User: A phenylalanine on a strand of the YhaV family toxin from Microbacteriaceae bacterium lies at the site this nanobody is modelled against.

Target: MSSKDWFLLGHYEFLTQLEKYREANREVKQKIGADSIHTKQAQRLKALTLAVWTKIPSNPSNSEFRLGNALGKEHTHWFRDKFLQQYRVFFRYSTKSEIIAYGWVNDEESLRDYGSKTDAYLVFRKMLESGRVPNDWDELIAESKRLS

Starting nanobody, numbered sequentially: QVQLQESGGGLVQAGGSLRLSCAASERTFSKMIVGWFRQGPGKEREFAAAIPSFPPLTYYADSVKGRFTISRDNDKNTVYLQMNSLKPDDTAVYYCAAVKETFIAGIFQPESYEYWGQGTQVTVSS

The predicted pose of the binder on its target:
């Protein structure tokens, strides 16, 4: 079991989605108070938080994160964790630099749905193809900020 | 409000060494990204080195890599720039700058830094 500490970075596109998750949670908490912990919004934020700050950093090379050619053969350095059936957070890591960089996480507009034009894997692949999320490591890191 | 004070500049012969210091009294400085920029005669201000608040991540301009070393002493609330093998082209006013957070690309850009020192002159003679 590795005890390596990782520097966690989030690309701008990931940070945008994280804020959407957080804002949705704040809205339900404001509306219904403590009972909001049972809502979809609270549960997905909790699951995303666990994946990003605990599960992935504990072992980013775990085979469960591998994608094979799901994003196309030119994008095989990307990994993802699955949570709550249809949500995916996509990341890369570098053992040399000790960095994990999160590229994007889907939301209700792009849930996992095989064959769908709005499927999370298809959406993220198009982001990589367009350069909206850089596939090049140095470009990805340059557009990223350290997660707090 | 963070106030930065540089020191350690001066005149040195080529091949020599100097150590610059950037000190602040505010304890938040220990958690900030700190960079050194320099401005030579008739030139634009350019990036030299930076140290985020978390070692071992340090950044250097290609022109100084291998010769300059940036370090931090949180007990003294001070960042150092050790400059070895100095060349006449290193002659410049050196500025310390700090910011709480920025994107990685911003570390290299003067515009990303919120607080600036007054500068210290380094002159390298042939």
């Amino acid at each position: 079991m590795s005890s390596k500490d990782w520097f966690l970075l989030g690309h701008y596109e990931f940070l945008t989605q994280l804020e959407k998750y957080r804002e949705a949670n704040r809205e339900v908490k404001q509306k219904i108070g403590a009972d909001s912990i049972h809502t979809k919004q609270a549960q997905r934020l909790k699951a995303l938080t666990l994946a990003v700050w605990t599960k992935i950093p504990s072992n980013p090379s775990n085979s469960e994160f591998r994608l094979g050619n799901a994003l196309g053969k030119e994008h095989t350095h990307w990994f993802r964790d699955k949570f709550l059936q249809q949500y995916r957070v996509f990341f890369r890591y570098s053992t040399k630099s000790e960095i994990i960089a999160y590229g994007w996480v889907n939301d209700e507009e792009s849930l996992r749905d095989y064959g769908s034009k709005t499927d999370a894997y298809l959406v993220f692949r198009k982001m990589l193809e367009s350069g909206r999320v850089p596939n090049d490591w140095d470009e990805l890191i340059a557009e990223s900020k350290r997660l707090s | 409000q963070v106030q930065l004070q540089e020191s350690g500049g001066g005149l040195v012969q080529a091949g020599g060494s100097l150590r610059l210091s950037c000190a602040a009294s505010e304890r938040t400085f220990s958690k900030m990204i700190v960079g050194w920029f320099r401005q030579g005669p008739g030139k634009e201000r350019e990036f030299a080195a930076a140290i985020p608040s978390f070692p071992p991540l340090t950044y250097y301009a290609d022109s100084v890599k291998g010769r300059f070393t940036i370090s931090r002493d949180n007990d003294k609330n001070t960042v150092y720039l050790q400059m070895n093998s100095l060349k006449p082209d290193d002659t410049a006013v050196y500025y310390c700058a700090a910011v709480k957070e920025t994107f990685i690309a911003g570390i290299f850009q003067p515009e990303s830094y919120e607080y600036w020192g007054q500068g210290t002159q380094v002159t390298v003679s042939s």

Where do they meet?

Advisor: The binder's CDR2 loop covers that residue, the target's Phe7, while CDR3 runs along target residues 141 to 145. All structures and outcomes here are computed predictions, unchecked by experiment.

User: The binder's Phe54 rests on the target's Phe7 and Arg146, and its Leu57 grazes Phe7. Does changing phenylalanine 54 to valine and leucine 57 to tyrosine make binding less effective?

Advisor: No, it is predicted to be about equally effective, so the parent sequence stays. Val54 meets the target's Phe7, Leu9 and Ile99. Tyr57 lies against target Ile99 and Ile141 and hydrogen bonds to Trp137, perhaps offsetting the lost ring.

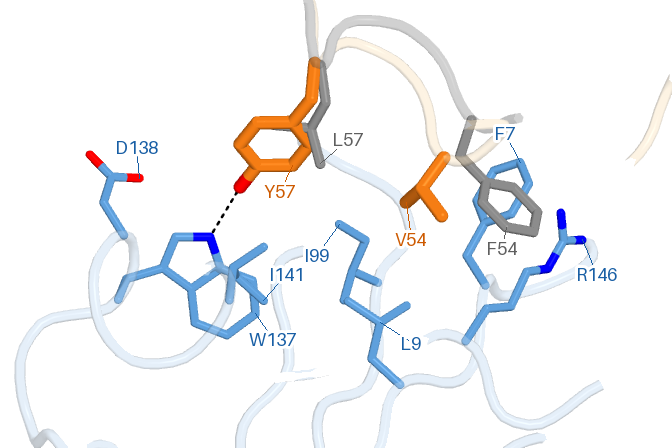
Phenylalanine 54 to valine and leucine 57 to tyrosine near target Phe7, Ile99 and Trp137, with old side chains gray, new ones orange and target residues blue. Only one of the repeated predictions is pictured each time, with dashes for its possible hydrogen bonds; some don't hold up in repeat predictions, and the text doesn't count them.

User: If we instead change phenylalanine 54 to glutamine and leucine 57 to glutamate, do we lose affinity?

Advisor: Yes, predicted affinity falls, and the mutant has no reliable pose. Polar groups probably suit this hydrophobic patch poorly.

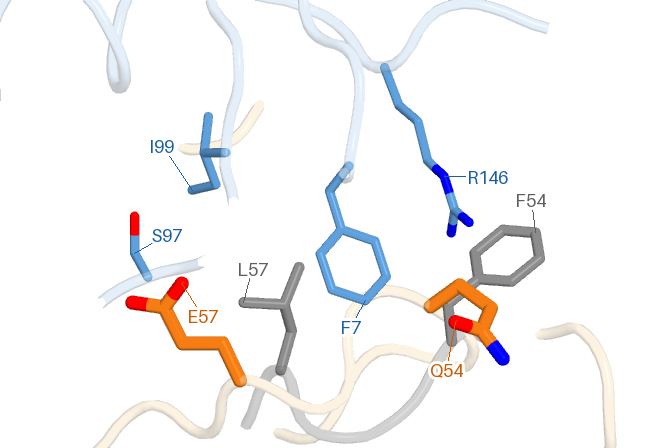
Phenylalanine 54 to glutamine and leucine 57 to glutamate near target Phe7 and Ile99.

User: Does phenylalanine 54 to glutamate alone disrupt association?

Advisor: Yes, modelled association is disrupted and the placement becomes uncertain. Although the target's Arg146 offers an opposite charge, a carboxylate beside Phe7 may be too costly to strip of water.

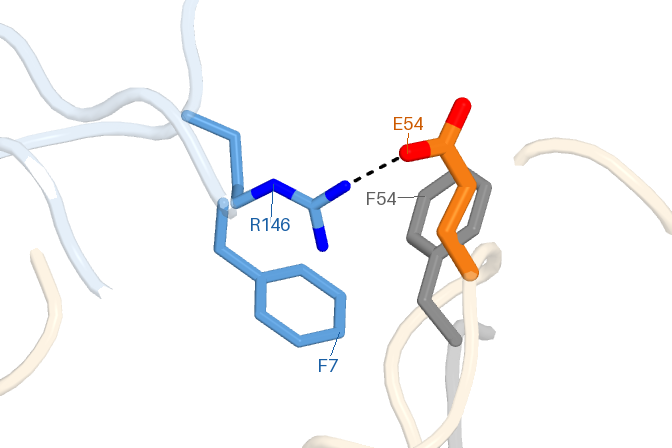
Phenylalanine 54 to glutamate beside target Phe7 and Arg146.

User: The binder's Ile104 contacts the target's Ile141 and Ala142, with a backbone hydrogen bond to Ser144. Tell me whether isoleucine 104 to threonine, with phenylalanine 54 to leucine, affects binding.

Advisor: It seems to: predicted binding weakens, with no dependable pose. Threonine brings a hydroxyl to a nonpolar contact, though either substitution could be responsible.

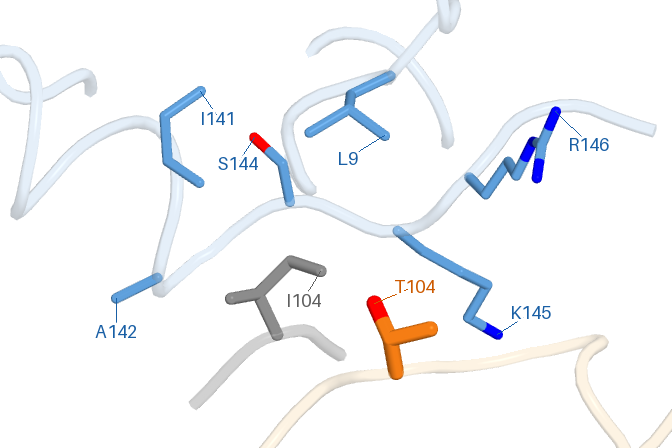
Isoleucine 104 to threonine, overlaid on the parent pose near target Ile141 and Ala142.

User: The binder's Phe103 sits against the target's Tyr12, Leu15 and residues 143 to 145. Is the mutant with phenylalanine 103 to leucine and phenylalanine 54 to tyrosine worse than the parent sequence?

Advisor: Yes, it is predicted to be worse, and its position is unresolved. Leucine may underfill the ring's space, or the tyrosine hydroxyl may be unwelcome.

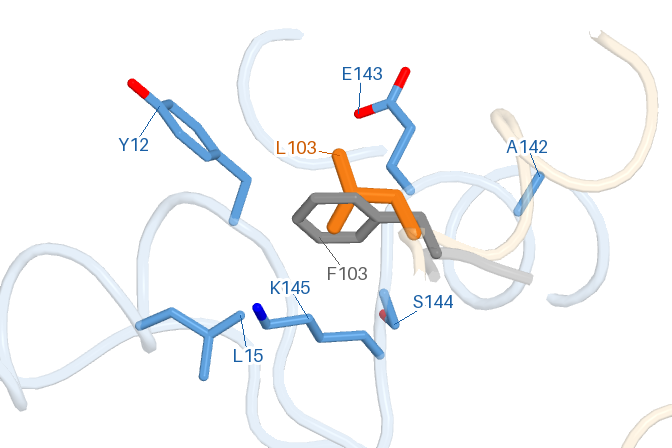
Phenylalanine 103 to leucine near target Tyr12, Leu15 and Lys145.

User: The binder's Thr102 brushes the target's Lys145, and its Ala105 contacts Ala142, including a backbone hydrogen bond. Do threonine 102 to tryptophan and alanine 105 to valine make it less effective?

Advisor: Yes, less effective in the prediction, with no trustworthy pose. Added bulk or branching could disturb the backbone pairing.

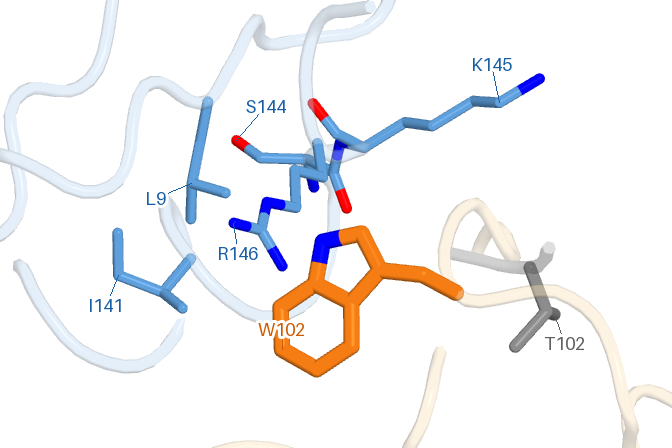
Threonine 102 to tryptophan near target Ser144 and Lys145.

User: The binder's Pro55 just reaches the target's Phe7. If we change proline 55 to phenylalanine and phenylalanine 103 to asparagine, do we lose affinity?

Advisor: Yes, expected affinity falls, and no clear pose emerges. A small polar amide probably cannot replace the ring at 103, though losing proline may also matter.

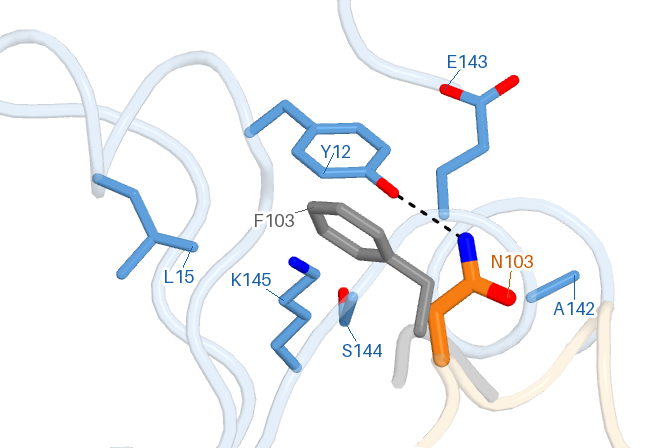
Phenylalanine 103 to asparagine near target Tyr12 and Leu15.

User: Do phenylalanine 54 to glycine and proline 55 to leucine, both beside the target's Phe7, disrupt association?

Advisor: No, predicted association is essentially unaffected, and the parent sequence stays. Gly54 hardly reaches the target, but Leu55 settles on Phe7, and the binder's Ile104 gains a backbone hydrogen bond to Ala142. The ring at 54 appears replaceable.

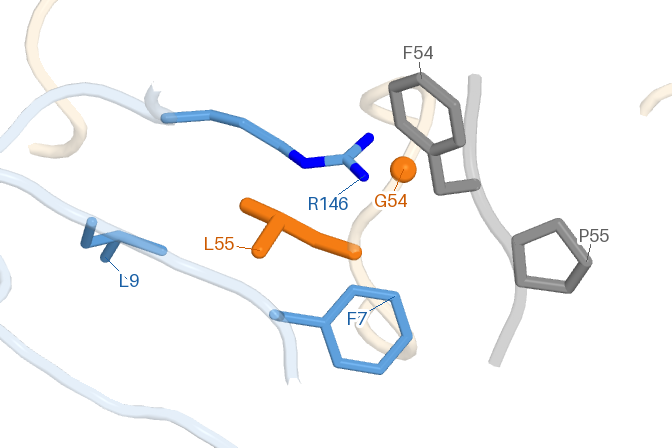
Phenylalanine 54 to glycine and proline 55 to leucine near target Phe7 and Arg146.

User: Tell me whether phenylalanine 54 to glycine affects binding when paired with alanine 105 to arginine, next to the target's Ala142.

Advisor: It seems to: predicted binding improves, and this mutant becomes the parent sequence. Arg105 keeps the Ala142 contacts and adds a salt bridge to the target's Glu143, while Gly54 only skims Arg146. The charge pair is a plausible cause, but neither substitution appears alone.

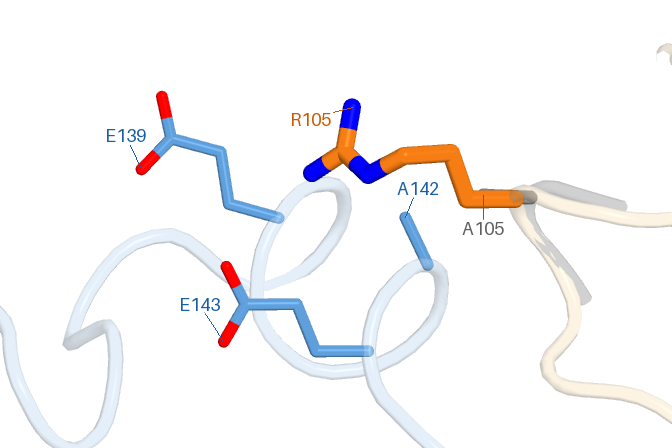
Alanine 105 to arginine near target Ala142 and Glu143.

User: Is the mutant with isoleucine 104 to glycine, at the target's Ile141 and Ala142, worse than this parent sequence?

Advisor: Yes, it is predicted to be far worse, with no settled pose. Glycine can still form backbone hydrogen bonds, so the likely losses are hydrophobic packing and backbone rigidity.

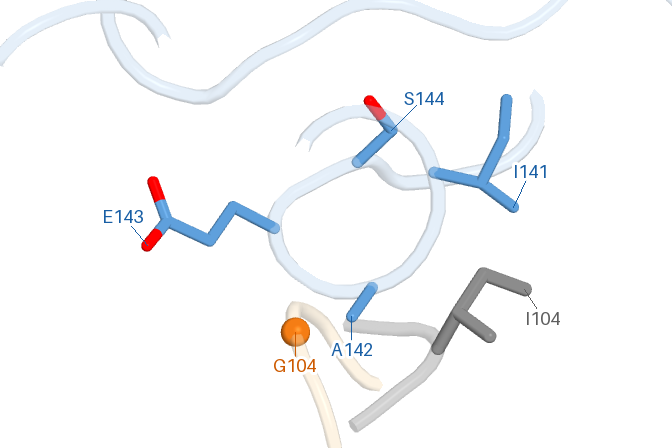
Isoleucine 104 to glycine, overlaid on the parent pose near target Ile141 and Ser144.

User: Do phenylalanine 103 to threonine and isoleucine 104 to tryptophan, along the same target stretch, make the binder less effective?

Advisor: Yes, far less effective as modelled, and it cannot be placed reliably. Threonine may leave a gap by the target's Tyr12, while tryptophan may crowd Ile141.

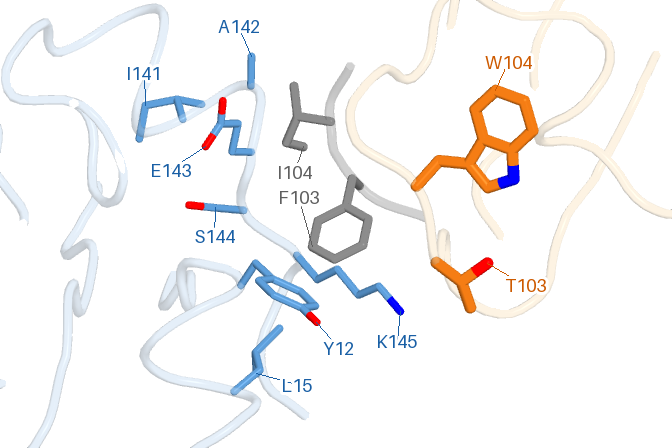
Phenylalanine 103 to threonine and isoleucine 104 to tryptophan, overlaid on the parent pose near target Tyr12 and Ile141.

User: The binder's Pro56 now lightly touches the target's Phe7, and its Arg105 pairs with Glu143. If we change proline 56 to tyrosine and arginine 105 to threonine, do we lose affinity?

Advisor: Yes, predicted affinity falls sharply, leaving the pose uncertain. Threonine cannot make the salt bridge, and replacing proline may reshape CDR2.

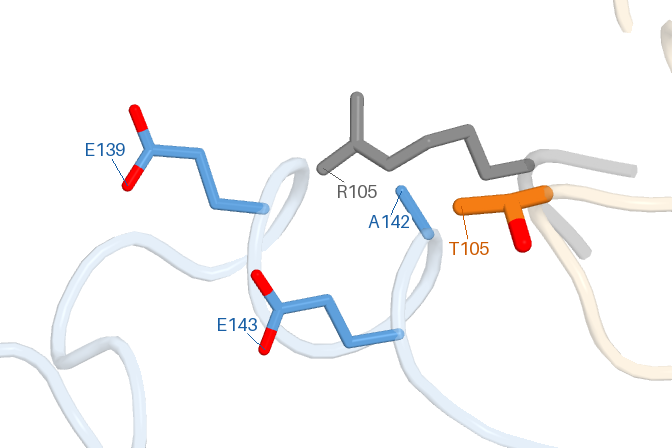
Arginine 105 to threonine near target Ala142 and Glu143.

User: The binder's Ile33 and Val99 have no consistent target contact. Do isoleucine 33 to asparagine and valine 99 to isoleucine disrupt association?

Advisor: No, modelled association is promoted, and both substitutions enter the parent sequence. Neither new residue makes steady contact, but the binder's Pro55 gains the target's Ile99 while Leu57 leaves Phe7. An indirect shift of the loops is possible.

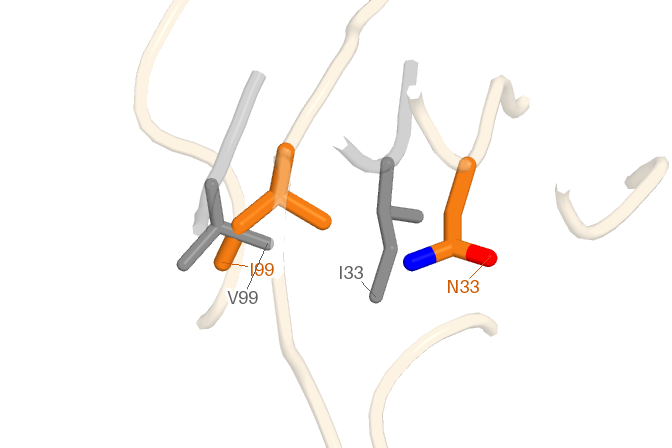
Isoleucine 33 to asparagine and valine 99 to isoleucine, with no target residue close enough to draw.

User: In this parent sequence, neither Glu101 nor Ser112 holds a steady target contact. Tell me whether glutamate 101 to aspartate and serine 112 to glycine affect binding.

Advisor: They seem to: predicted binding improves, and both are carried forward. Neither new residue steadily touches the target in this mutant, so contacts leave the gain unexplained.

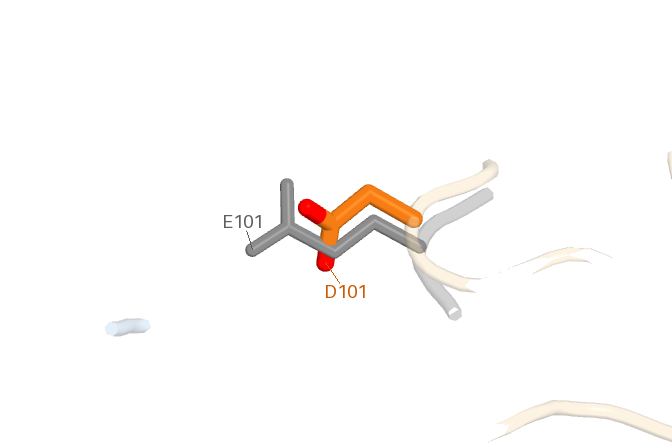
Glutamate 101 to aspartate, with no target residue close enough to draw.

User: The binder's Ile107 also lacks steady contact. Is the isoleucine 107 to methionine mutant worse than the parent sequence?

Advisor: No, it is predicted to be better and becomes the parent sequence. Met107 stays off the target, but the binder's Ser53 gains a backbone hydrogen bond to the target's Arg146, suggesting an indirect effect.

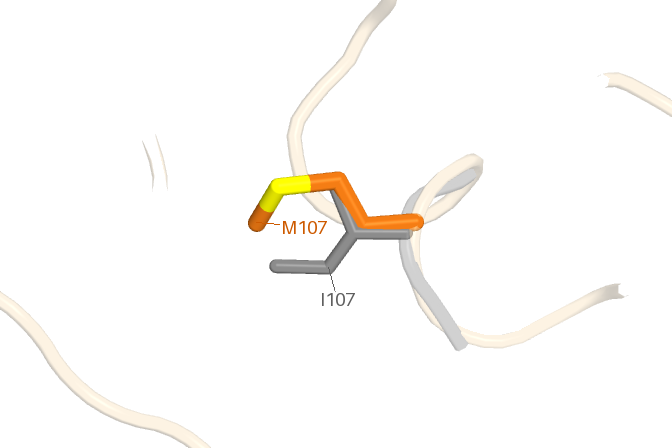
Isoleucine 107 to methionine, with no target residue close enough to draw.

User: The binder's Pro55 now rests on the target's Phe7 and Ile99, and its Thr102 grazes Ser144 and Lys145. Do proline 55 to phenylalanine and threonine 102 to tyrosine make it less effective?

Advisor: Yes, far less effective in the prediction. Phe55 keeps the same partners, and Tyr102 only brushes Lys145. The hydrogen bond to Arg146 moves from the binder's Ser53 to Gly54, and Pro56 loses the target's Ser97. The rings may displace the loops, though these shifts hardly explain so large a drop.

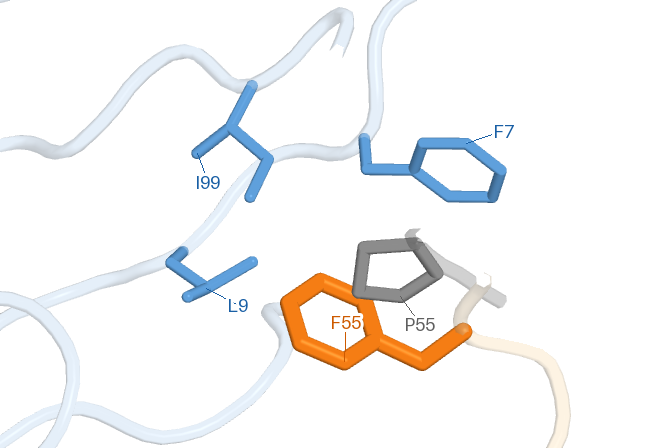
Proline 55 to phenylalanine near target Phe7 and Ile99.

User: The binder's Gly54 skims the target's Phe7 and Arg146, and its Ile104 still contacts Ile141, Ala142 and Ser144. If we change glycine 54 to phenylalanine and isoleucine 104 to valine, do we lose affinity?

Advisor: Yes, predicted affinity falls. Val104 keeps those contacts and Phe54 reaches the target's Phe7, Leu9, Ile99 and Arg146, but the binder's Pro55 loses Ile99 and Pro56 loses Phe7. The ring may displace the prolines, or valine may pack less fully.

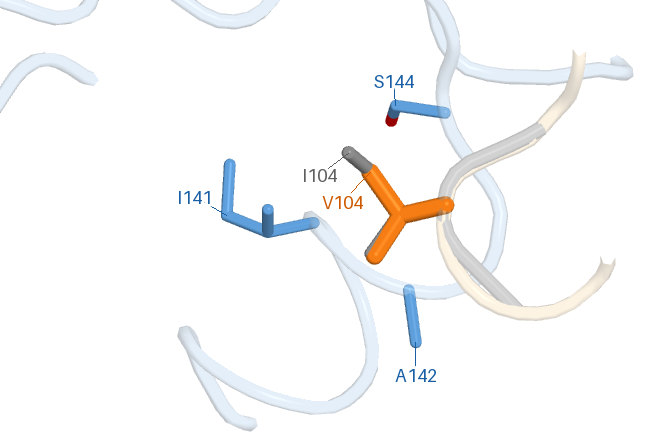
Isoleucine 104 to valine near target Ile141, Ala142 and Ser144.

User: Which design is best overall, and what does this target want?

Advisor: The best carries Asn33, Gly54, Ile99, Asp101, Arg105, Met107 and Gly112. It is predicted to bind far better than the starting design, with a confidently modelled interface.

Final sequence: QVQLQESGGGLVQAGGSLRLSCAASERTFSKMNVGWFRQGPGKEREFAAAIPSGPPLTYYADSVKGRFTISRDNDKNTVYLQMNSLKPDDTAVYYCAAIKDTFIRGMFQPEGYEYWGQGTQVTVSS

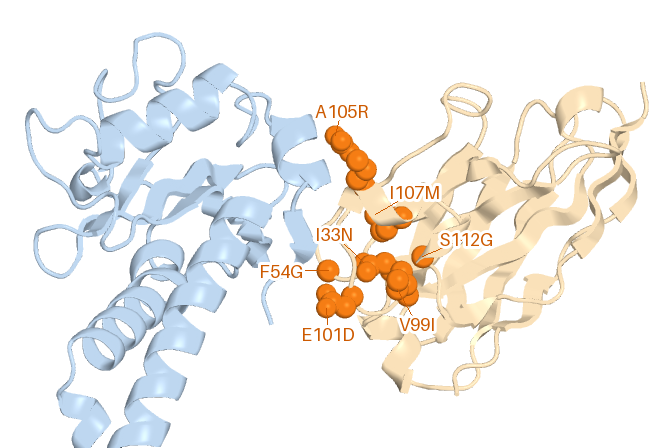
The final complex, with the target pale blue, the binder pale orange and side chains that differ from the start as orange spheres.

In CDR3, the predictions favor an aromatic ring at 103 against the target's Tyr12 and Leu15, and a medium hydrophobic side chain at 104 on Ile141 and Ala142. Ile104 is the best-supported anchor, since removing its side chain alone is very costly. The backbones of 104 and 105 pair with the target's Ser144 and Ala142. Complementary charges flank them: Arg105 meets the target's Glu143, and in the final model Asp101 bridges to Lys145.

In CDR2, they favor compact, nonpolar residues. Gly54 is followed by Pro55, Pro56 and Leu57, which together cover the target's Phe7, Ser97 and Ile99, while Ser53 hydrogen bonds to Arg146. Binder positions without steady contact, such as 107, can matter too.

The predictions argue against a negative charge at 54 and glycine at 104. Aromatic rings at 55, 56 or 102 and smaller residues at 103 also look best avoided, though that evidence comes only from paired substitutions.